# Side-chain swaps in a nanobody against a Taibaiella MORN repeat protein

The target is a MORN repeat protein from Taibaiella, possibly a single domain of it.

Target sequence: MGWNSIKYLLLLATLSGCLVALGQTKKTKPVKKEPEDSLNRTDERKQKQGTWFYRHEALRGEPAYSEFGNYKDDRKTGRWIKLDGENRLVSIENFSRGVLNGESQYYEEGKLTCIGTYRGLNPDNKVDSIWVTDPLSDQEVMVVVPSERGTMKHGLWRYYDARTGQLTREEEYQVDDLIFKKDFQYVTHTDSLRLKQRIDNMPHNRKTKSPERKVKSNIY

Starting nanobody, numbered sequentially: QVQLQESGGGLVQAGGSLRLSCAASRSLINANFMNWYRQPPGMQRELVATITSEGLTNYADSVKGRFTISRDRARNTVYLQMNSLKPEDTGVYYCNALLINLAQDSVDNYWGQGTQVTVSS

In silico complex, binder last:
Amino acid sequence: MGWNSIKYLLLLATLSGCLVALGQTKKTKPVKKEPEDSLNRTDERKQKQGTWFYRHEALRGEPAYSEFGNYKDDRKTGRWIKLDGENRLVSIENFSRGVLNGESQYYEEGKLTCIGTYRGLNPDNKVDSIWVTDPLSDQEVMVVVPSERGTMKHGLWRYYDARTGQLTREEEYQVDDLIFKKDFQYVTHTDSLRLKQRIDNMPHNRKTKSPERKVKSNIY
Amino acid sequence: QVQLQESGGGLVQAGGSLRLSCAASRSLINANFMNWYRQPPGMQRELVATITSEGLTNYADSVKGRFTISRDRARNTVYLQMNSLKPEDTGVYYCNALLINLAQDSVDNYWGQGTQVTVSS
């Protein structure tokens, strides 16, 4: 019974003031089955667990797509990836406890068009708390938000031209409120070289981590 | 350069069997997903079967119980065993590999050239 028996005994030892004696006889037969590690699995409580892969064929003008990621207790968790009918990237989204939380990336025909951030609310609580900056006082204040809202845009949102990779718009959100927006366009060869550098530093184009750089904001 | 090469297609009578092979480069045999797609005459390509790098499998409803996907890492080959074939299974069968690079948030997508399967009534 190798290492698995040892692992279970240690877990039981922390639970039991009761009689699971280490090194003793067995009474309790180990559970006959380890949880099955299969694709598209539901557990005995009919909750989705582990890796799931969906394929949705084209229907009534809607294009085909696939999506995959992980569930824990019927809730999406970790990274979820969506692909189009030709298996090109459509989105990469991060989930916690079934809601979008963290960075999301969106693509058109496999080309990046948007990187944004979501703040996911904890569905196990009635409310959640978020620190925001009061735009009038510049002080951080805590706001209380009903968890039933699920998720909100919160943080930086950047938009890119799918053909050129050029950054075209930058937005910042607090609790779904748009608090800053800037549009961009190119005017010179020098500006084209700066664009090239930004494209090379996009998250999906980086080859190694680079030192943080200060960004000049004058793009006119 | 060919990264995926299908073989094993042909003409077979309804009710018969075929085994398709997808020879994969060494870099692709452990791809996060290896897929078989098919393209029936005049129709869009559709997913038939999937095997993950961990060996988990999934199938389209139209082929469940009749088709089996498997992988032989020693031969760098993914197989599709097709039993109880029907005329509706006729089409070009394609091997596909998806490499998910989470460190760079990217998906590398590879297709083979396809192999014809024709099921006569």
């Amino acid at each position: 019974m190798g290492w698995n028996s040892i692992k279970y005994l240690l877990l039981l030892a922390t639970l039991s003031g009761c009689l699971v004696a280490l090194g003793q006889t067995k009474k309790t037969k180990p559970v006959k089955k380890e949880p099955e590690d299969s694709l598209n699995r539901t557990d005995e409580r009919k909750q989705k667990q582990g890796t799931w892969f969906y394929r949705h064929e084209a229907l009534r003008g809607e294009p085909a797509y696939s999506e995959f990621g992980n569930y824990k207790d019927d809730r999406k968790t970790g990274r979820w990836i969506k692909l189009d009918g030709e298996n090109r990237l459509v989105s990469i989204e991060n989930f916690s406890r079934g809601v979008l939380n963290g960075e999301s990336q969106y693509y058109e025909e496999g080309k990046l068009t948007c990187i944004g951030t979501y703040r996911g609310l904890n569905p196990d609580n009635k409310v959640d708390s978020i620190w925001v900056t009061d735009p009038l006082s510049d002080q951080e204040v805590m706001v209380v938000v009903p968890s039933e809202r699920g998720t909100m845009k919160h943080g930086l949102w950047r938009y890119y031209d799918a053909r050129t990779g050029q950054l075209t718009r930058e937005e910042e959100y607090q609790v779904d409120d748009l608090i800053f927006k800037k549009d961009f366009q190119y005017v010179t060869h020098t500006d084209s070289l700066r664009l090239k550098q930004r494209i090379d530093n996009m998250p999906h184009n980086r080859k190694t981590k680079s030192p943080e750089r200060k960004v000049k904001s004058n793009i006119y | 350069q060919v990264q995926l090469q299908e073989s094993g297609g042909g003409l077979v009578q309804a009710g018969g069997s075929l085994r398709l092979s997808c020879a994969a480069s060494r870099s692709l045999i452990n791809a996060n997903f290896m897929n078989w797609y098919r393209q029936p005459p005049g129709m869009q390509r559709e997913l038939v079967a999937t095997i993950t790098s961990e060996g988990l499998t999934n199938y389209a409803d139209s082929v469940k119980g009749r088709f089996t996907i498997s992988r032989d890492r020693a031969r760098n080959t993914v197989y599709l065993q097709m039993n109880s074939l029907k005329p509706e299974d006729t089409g070009v069968y394609y091997c596909n590999a998806l490499l998910i690079n989470l460190a760079q948030d990217s998906v590398d997508n590879y297709w083979g050239q396809g192999t014809q399967v024709t099921v006569s009534s």

All structures and binding effects here are computed, not measured.

## Trial 1: Leu98→Val

Leu98, in the nanobody's CDR3, rests against the target's Leu83 and Asn87. With valine there, predicted binding is weaker, so the starting design remains the parent. The pose shifts and Val98 only grazes those residues, probably because it is a carbon too short.

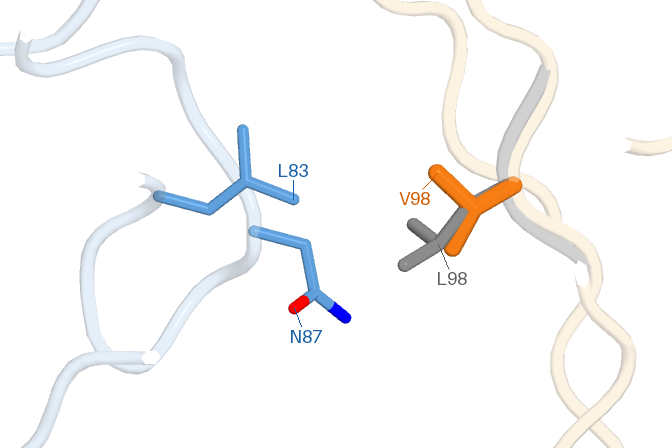
Leu98→Val by target Leu83 and Asn87, with the old side chain gray, the new one orange and the target's residues blue. Dashes in these pictures mark polar contacts in a single prediction; the discussion ignores those that don't recur across predictions.

## Trial 2: Phe33→Ile

Phe33 in CDR1 lies against Phe53 and Phe68 on the target's strands. The swap scores far below the parent, and the model finds no reliable pose. Isoleucine is still hydrophobic, which suggests that this aromatic patch also needs the shape of a flat ring.

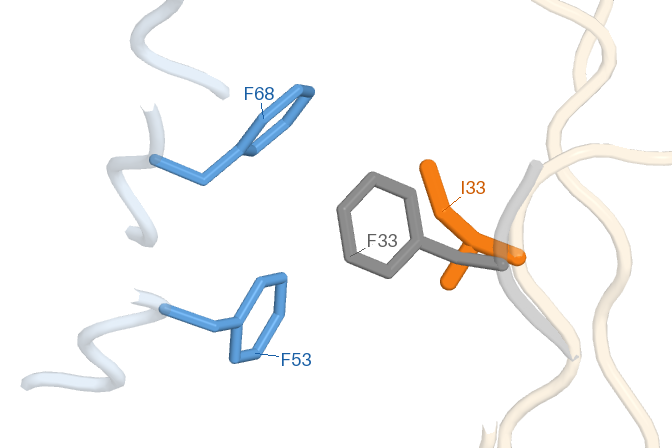
Phe33→Ile with target Phe53 and Phe68.

## Trial 3: Leu102→Ile / Val107→Asp

In CDR3, Leu102 leans on target Arg79 and hydrogen-bonds to it through the backbone, while Val107 meets the target's Ile81, Leu83 and Leu89. The variant is much less likely to bind, by the model, and its placement is uncertain. Burying a charge among aliphatic side chains is a plausible cause, though the new branching at 102 could also contribute.

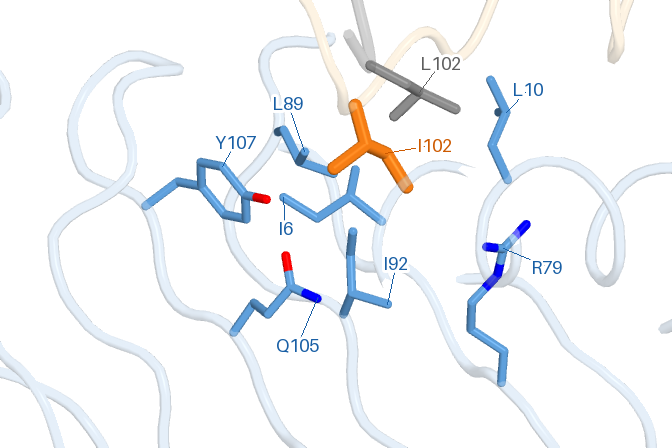
Leu102→Ile, with target residues including Arg79, Leu89 and Ile92.

## Trial 4: Asn35→Ala

Asn35 in CDR1 has no consistent contact with the target. Replacing it is expected to hurt badly, and no convincing complex emerges. The contacts don't explain this; perhaps the asparagine supports the nanobody's own binding surface.

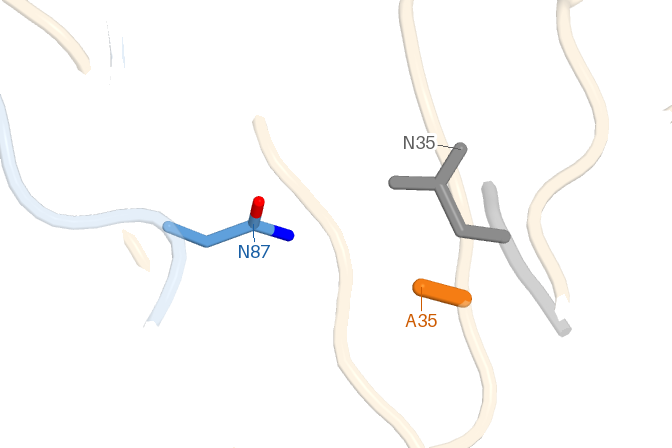
Asn35→Ala with target Asn87.

## Trial 5: Asn96→Ser

CDR3's Asn96 hydrogen-bonds to Asn87 in a target loop. The serine version scores below the parent. Ser96 makes no lasting contact, presumably for lack of reach. The nanobody's Asp105 also loses its salt bridge to target Arg79, its hydrogen bond to Gln105 and its proximity to Glu103, so the effect seems to travel along CDR3.

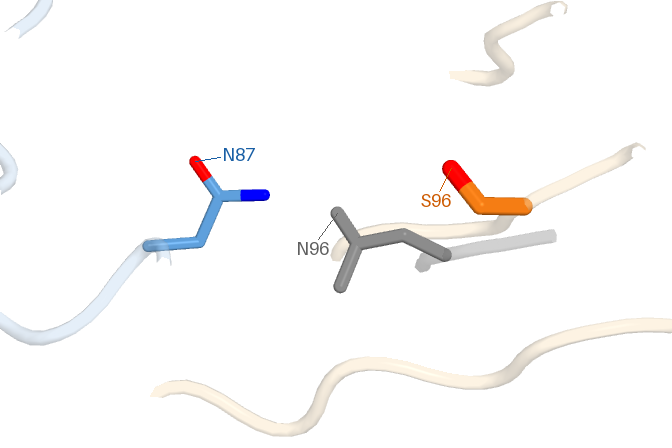
Asn96→Ser with target Asn87.

## Trial 6: Leu98→Trp

This trial returns to the leucine that contacts target Leu83 and Asn87. Predicted binding is far weaker with tryptophan, and the pose is unresolved. The indole is probably too bulky. Together with the valine result, that points to a space sized for leucine.

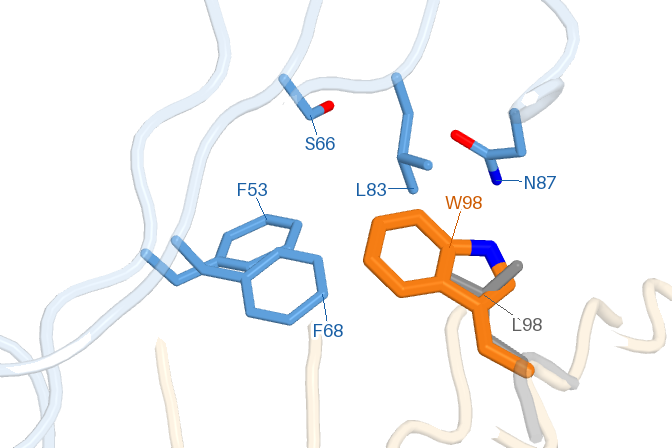
Leu98→Trp, with target residues including Phe53, Leu83 and Asn87.

## Trial 7: Phe33→Leu / Asn35→Tyr

Both swaps are in CDR1, where Phe33 meets target Phe53 and Phe68 and Asn35 has no regular partner. The pair falls far below the parent, without a dependable pose. Losing the ring at 33 or crowding position 35 could each be responsible, as both positions have already proved sensitive alone.

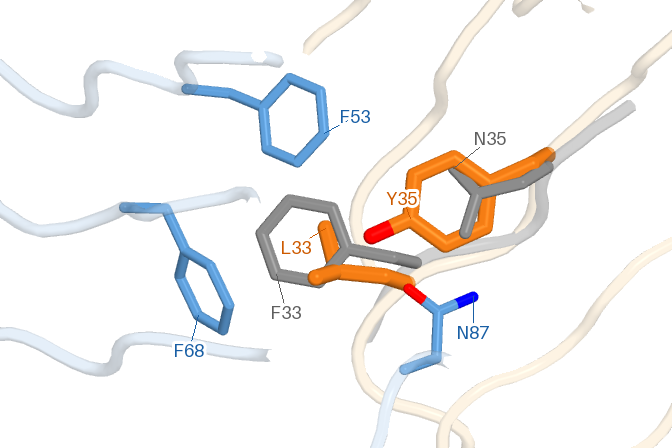
Phe33→Leu / Asn35→Tyr with target Phe53, Phe68 and Asn87.

## Trial 8: Thr57→Met

Thr57 in CDR2 only brushes Leu39 in a target loop. Methionine is expected to help, and this variant becomes the parent. Met57 forms backbone-to-backbone hydrogen bonds with the target's Asp37 and Leu39. Since these are main-chain bonds, the benefit may be indirect: removing threonine's β-branch could let CDR2 settle against the loop.

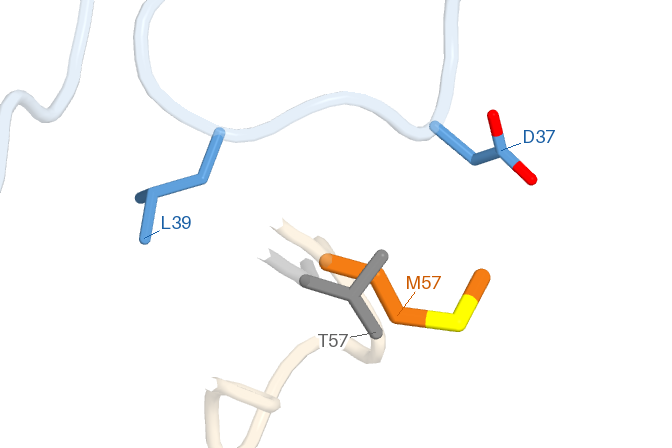
Thr57→Met with target Asp37 and Leu39.

## Trial 9: Phe33→Thr / Asn96→Leu

In the current parent, Phe33 covers target Thr51, Phe53 and Phe68, and Asn96 keeps its hydrogen bond to Asn87. By the model, this variant is far less likely to bind, and it has no settled position. Threonine cannot supply the ring, nor leucine the side-chain hydrogen bond, so either loss may matter.

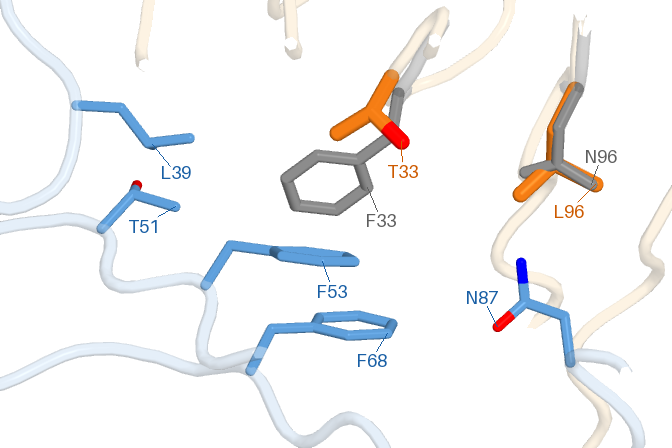
Phe33→Thr / Asn96→Leu, with target residues including Phe53, Phe68 and Asn87.

## Trial 10: Asn58→Ser / Asp105→Trp

Asn58 in CDR2 touches target Leu39. Asp105 in CDR3 forms a salt bridge with target Arg79 and a hydrogen bond with Gln105, but sits near the like-charged Glu103. Predicted binding is stronger, and both swaps are carried forward.

Ser58 still touches Leu39. Trp105 spreads over the target's Arg79, Ile92, Glu103 and Gln105, with a backbone hydrogen bond to Tyr107. Broad packing and relief of charge repulsion may outweigh the lost salt bridge, but neither swap is tested alone.

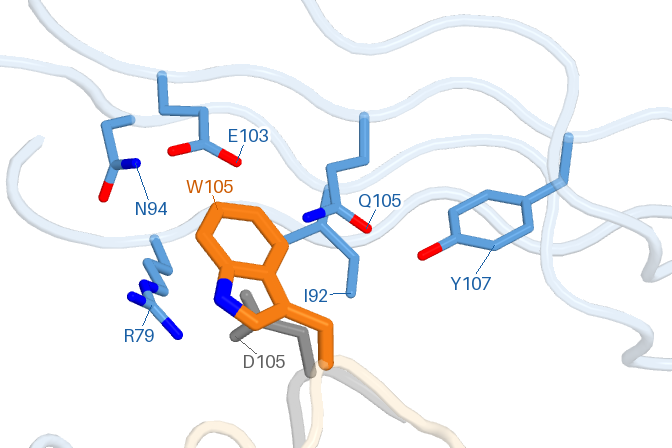
Asp105→Trp, with target residues including Arg79, Ile92, Glu103 and Gln105.

## Trial 11: Leu98→Phe / Asn109→His

Leu98 now contacts target Phe53 as well as Leu83 and Asn87. Asn109, also in CDR3, sits against Asn87 and hydrogen-bonds to the backbone of target Glu86 and Asn87. The combination scores well below the parent and yields no trustworthy pose. A ring at 98 may overfill the space, as tryptophan seems to, and histidine may not match the amide's bonding geometry.

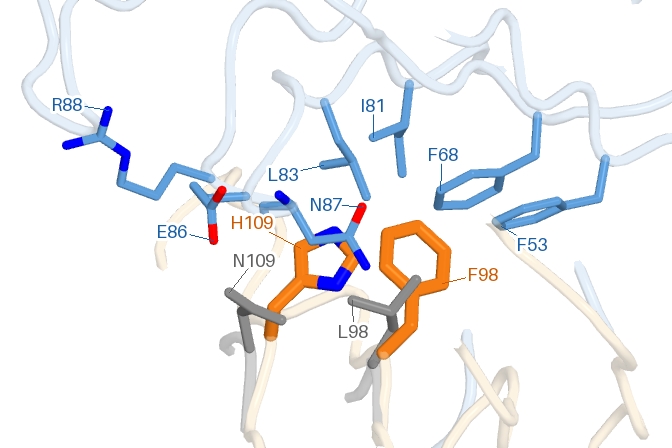
Leu98→Phe / Asn109→His, with target residues including Phe53, Leu83, Glu86 and Asn87.

## Trial 12: Ile100→Thr

Ile100 in CDR3 lies against target Phe68 and Ile81. The threonine variant is more likely to bind, by the model, and takes over as parent. Thr100 keeps the Phe68 contact but loses Ile81, so the contacts alone don't account for the gain. A smaller, more polar residue may simply sit more comfortably here.

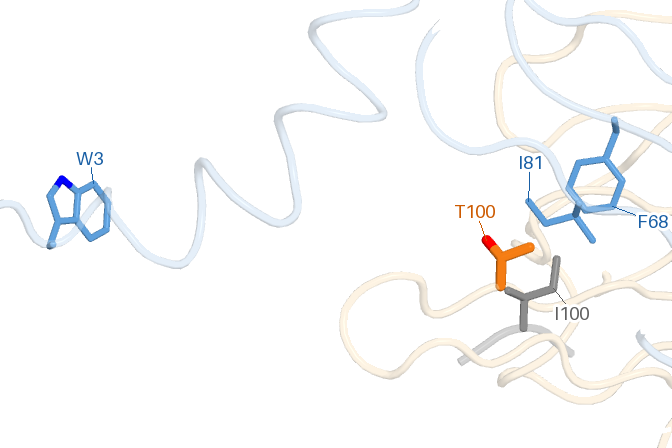
Ile100→Thr, with target residues including Phe68 and Ile81.

## Trial 13: Leu102→Ala / Asn109→Ile

Leu102 contacts target Arg79 and Ile81, with its backbone bonded to Arg79, while Asn109 bonds to the backbone of Glu86 and Asn87. Changing both is expected to hurt a great deal.

The pose moves, leaving Ala102 scarcely in reach of Arg79. Ile109 still touches Asn87 but makes no hydrogen bonds, and the nanobody's Leu98 trades Asn87 for Phe68. Loosening CDR3 at both sites probably lets it slide.

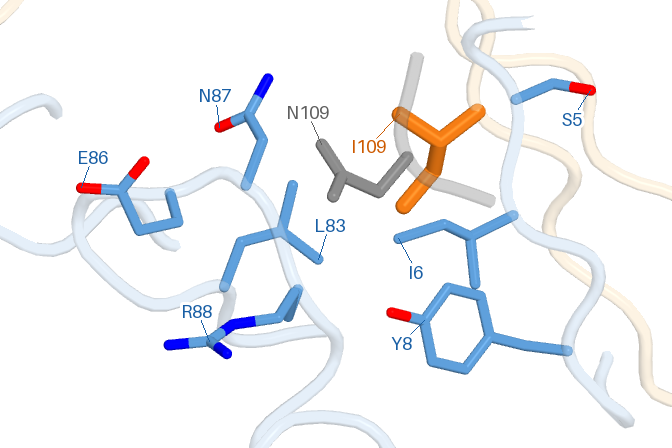
Asn109→Ile, with target residues including Leu83, Glu86 and Asn87.

## Trial 14: Phe33→Tyr / Val107→Ala

Phe33 sits on target Thr51, Phe53 and Phe68, and Val107 on Ile81 and Leu89. Predicted binding is much weaker, and the model cannot place the nanobody with confidence. Tyrosine keeps the ring but adds a hydroxyl that may be hard to bury, while alanine likely leaves a hydrophobic gap. Their effects can't be separated here.

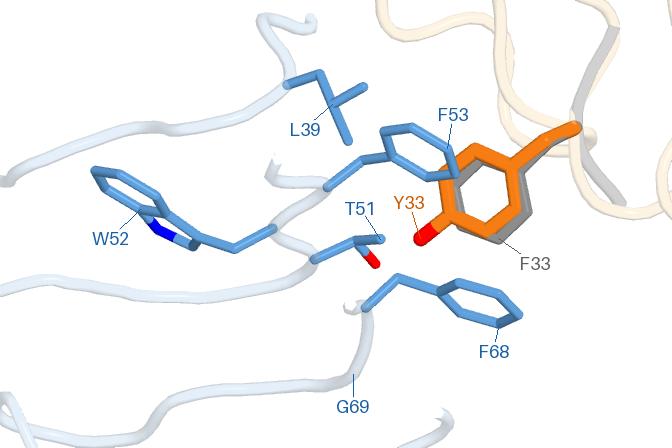
Phe33→Tyr, with target residues including Thr51, Phe53 and Phe68.

## Trial 15: Leu56→Ile / Leu102→Ser

Leu56 in CDR2 lies along target Ser38 and Leu39, and Leu102 holds its place at Arg79 and Ile81. This variant scores far below the parent, with no clear binding pose. Serine gives up leucine's hydrophobic surface, and a β-branch at 56 may disturb CDR2's fit; either could contribute.

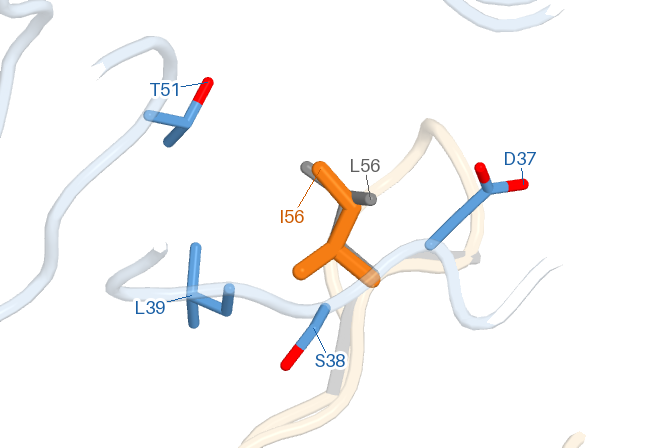
Leu56→Ile, with target residues including Ser38 and Leu39.

## The final design and what the target wants

The best design is the one from trial 12, carrying Thr57→Met / Asn58→Ser / Ile100→Thr / Asp105→Trp. It scores far above the start, with a confidently predicted interface.

Final sequence: QVQLQESGGGLVQAGGSLRLSCAASRSLINANFMNWYRQPPGMQRELVATITSEGLMSYADSVKGRFTISRDRARNTVYLQMNSLKPEDTGVYYCNALLTNLAQWSVDNYWGQGTQVTVSS

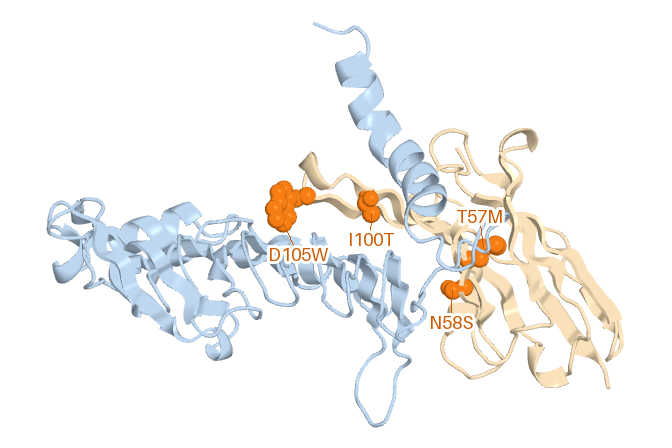
The whole final complex, with the target pale blue, the nanobody pale orange and the side chains that differ from the start as orange spheres.

On the target's hydrophobic surface, the predictions favor closely fitted side chains: the nanobody's Phe33 over Phe53 and Phe68, Leu98 against Phe53 and Leu83, Val107 against Ile81 and Leu89, and Leu102 along Arg79 and Ile81. The evidence is clearest at 33 and 98, since 102 and 107 are changed only in pairs.

Around target Glu86 and Asn87, they favor hydrogen-bonding amides at nanobody positions 96 and 109. Framework residues Tyr37 and Trp111 also bond to this loop, and Leu47 contacts target Phe53 and Arg55, though none of these is varied.

The predicted gains come with Met57, whose backbone pairs with target Leu39; the smaller Thr100 beside Phe68; and Trp105 across Arg79, Ile92, Glu103 and Gln105, introduced together with Ser58.

The predictions argue against removing the ring at 33, shrinking or enlarging Leu98, shortening Asn96 and, less certainly, putting a charge at 107. They also favor keeping Asn35, even though it has no steady contact with the target.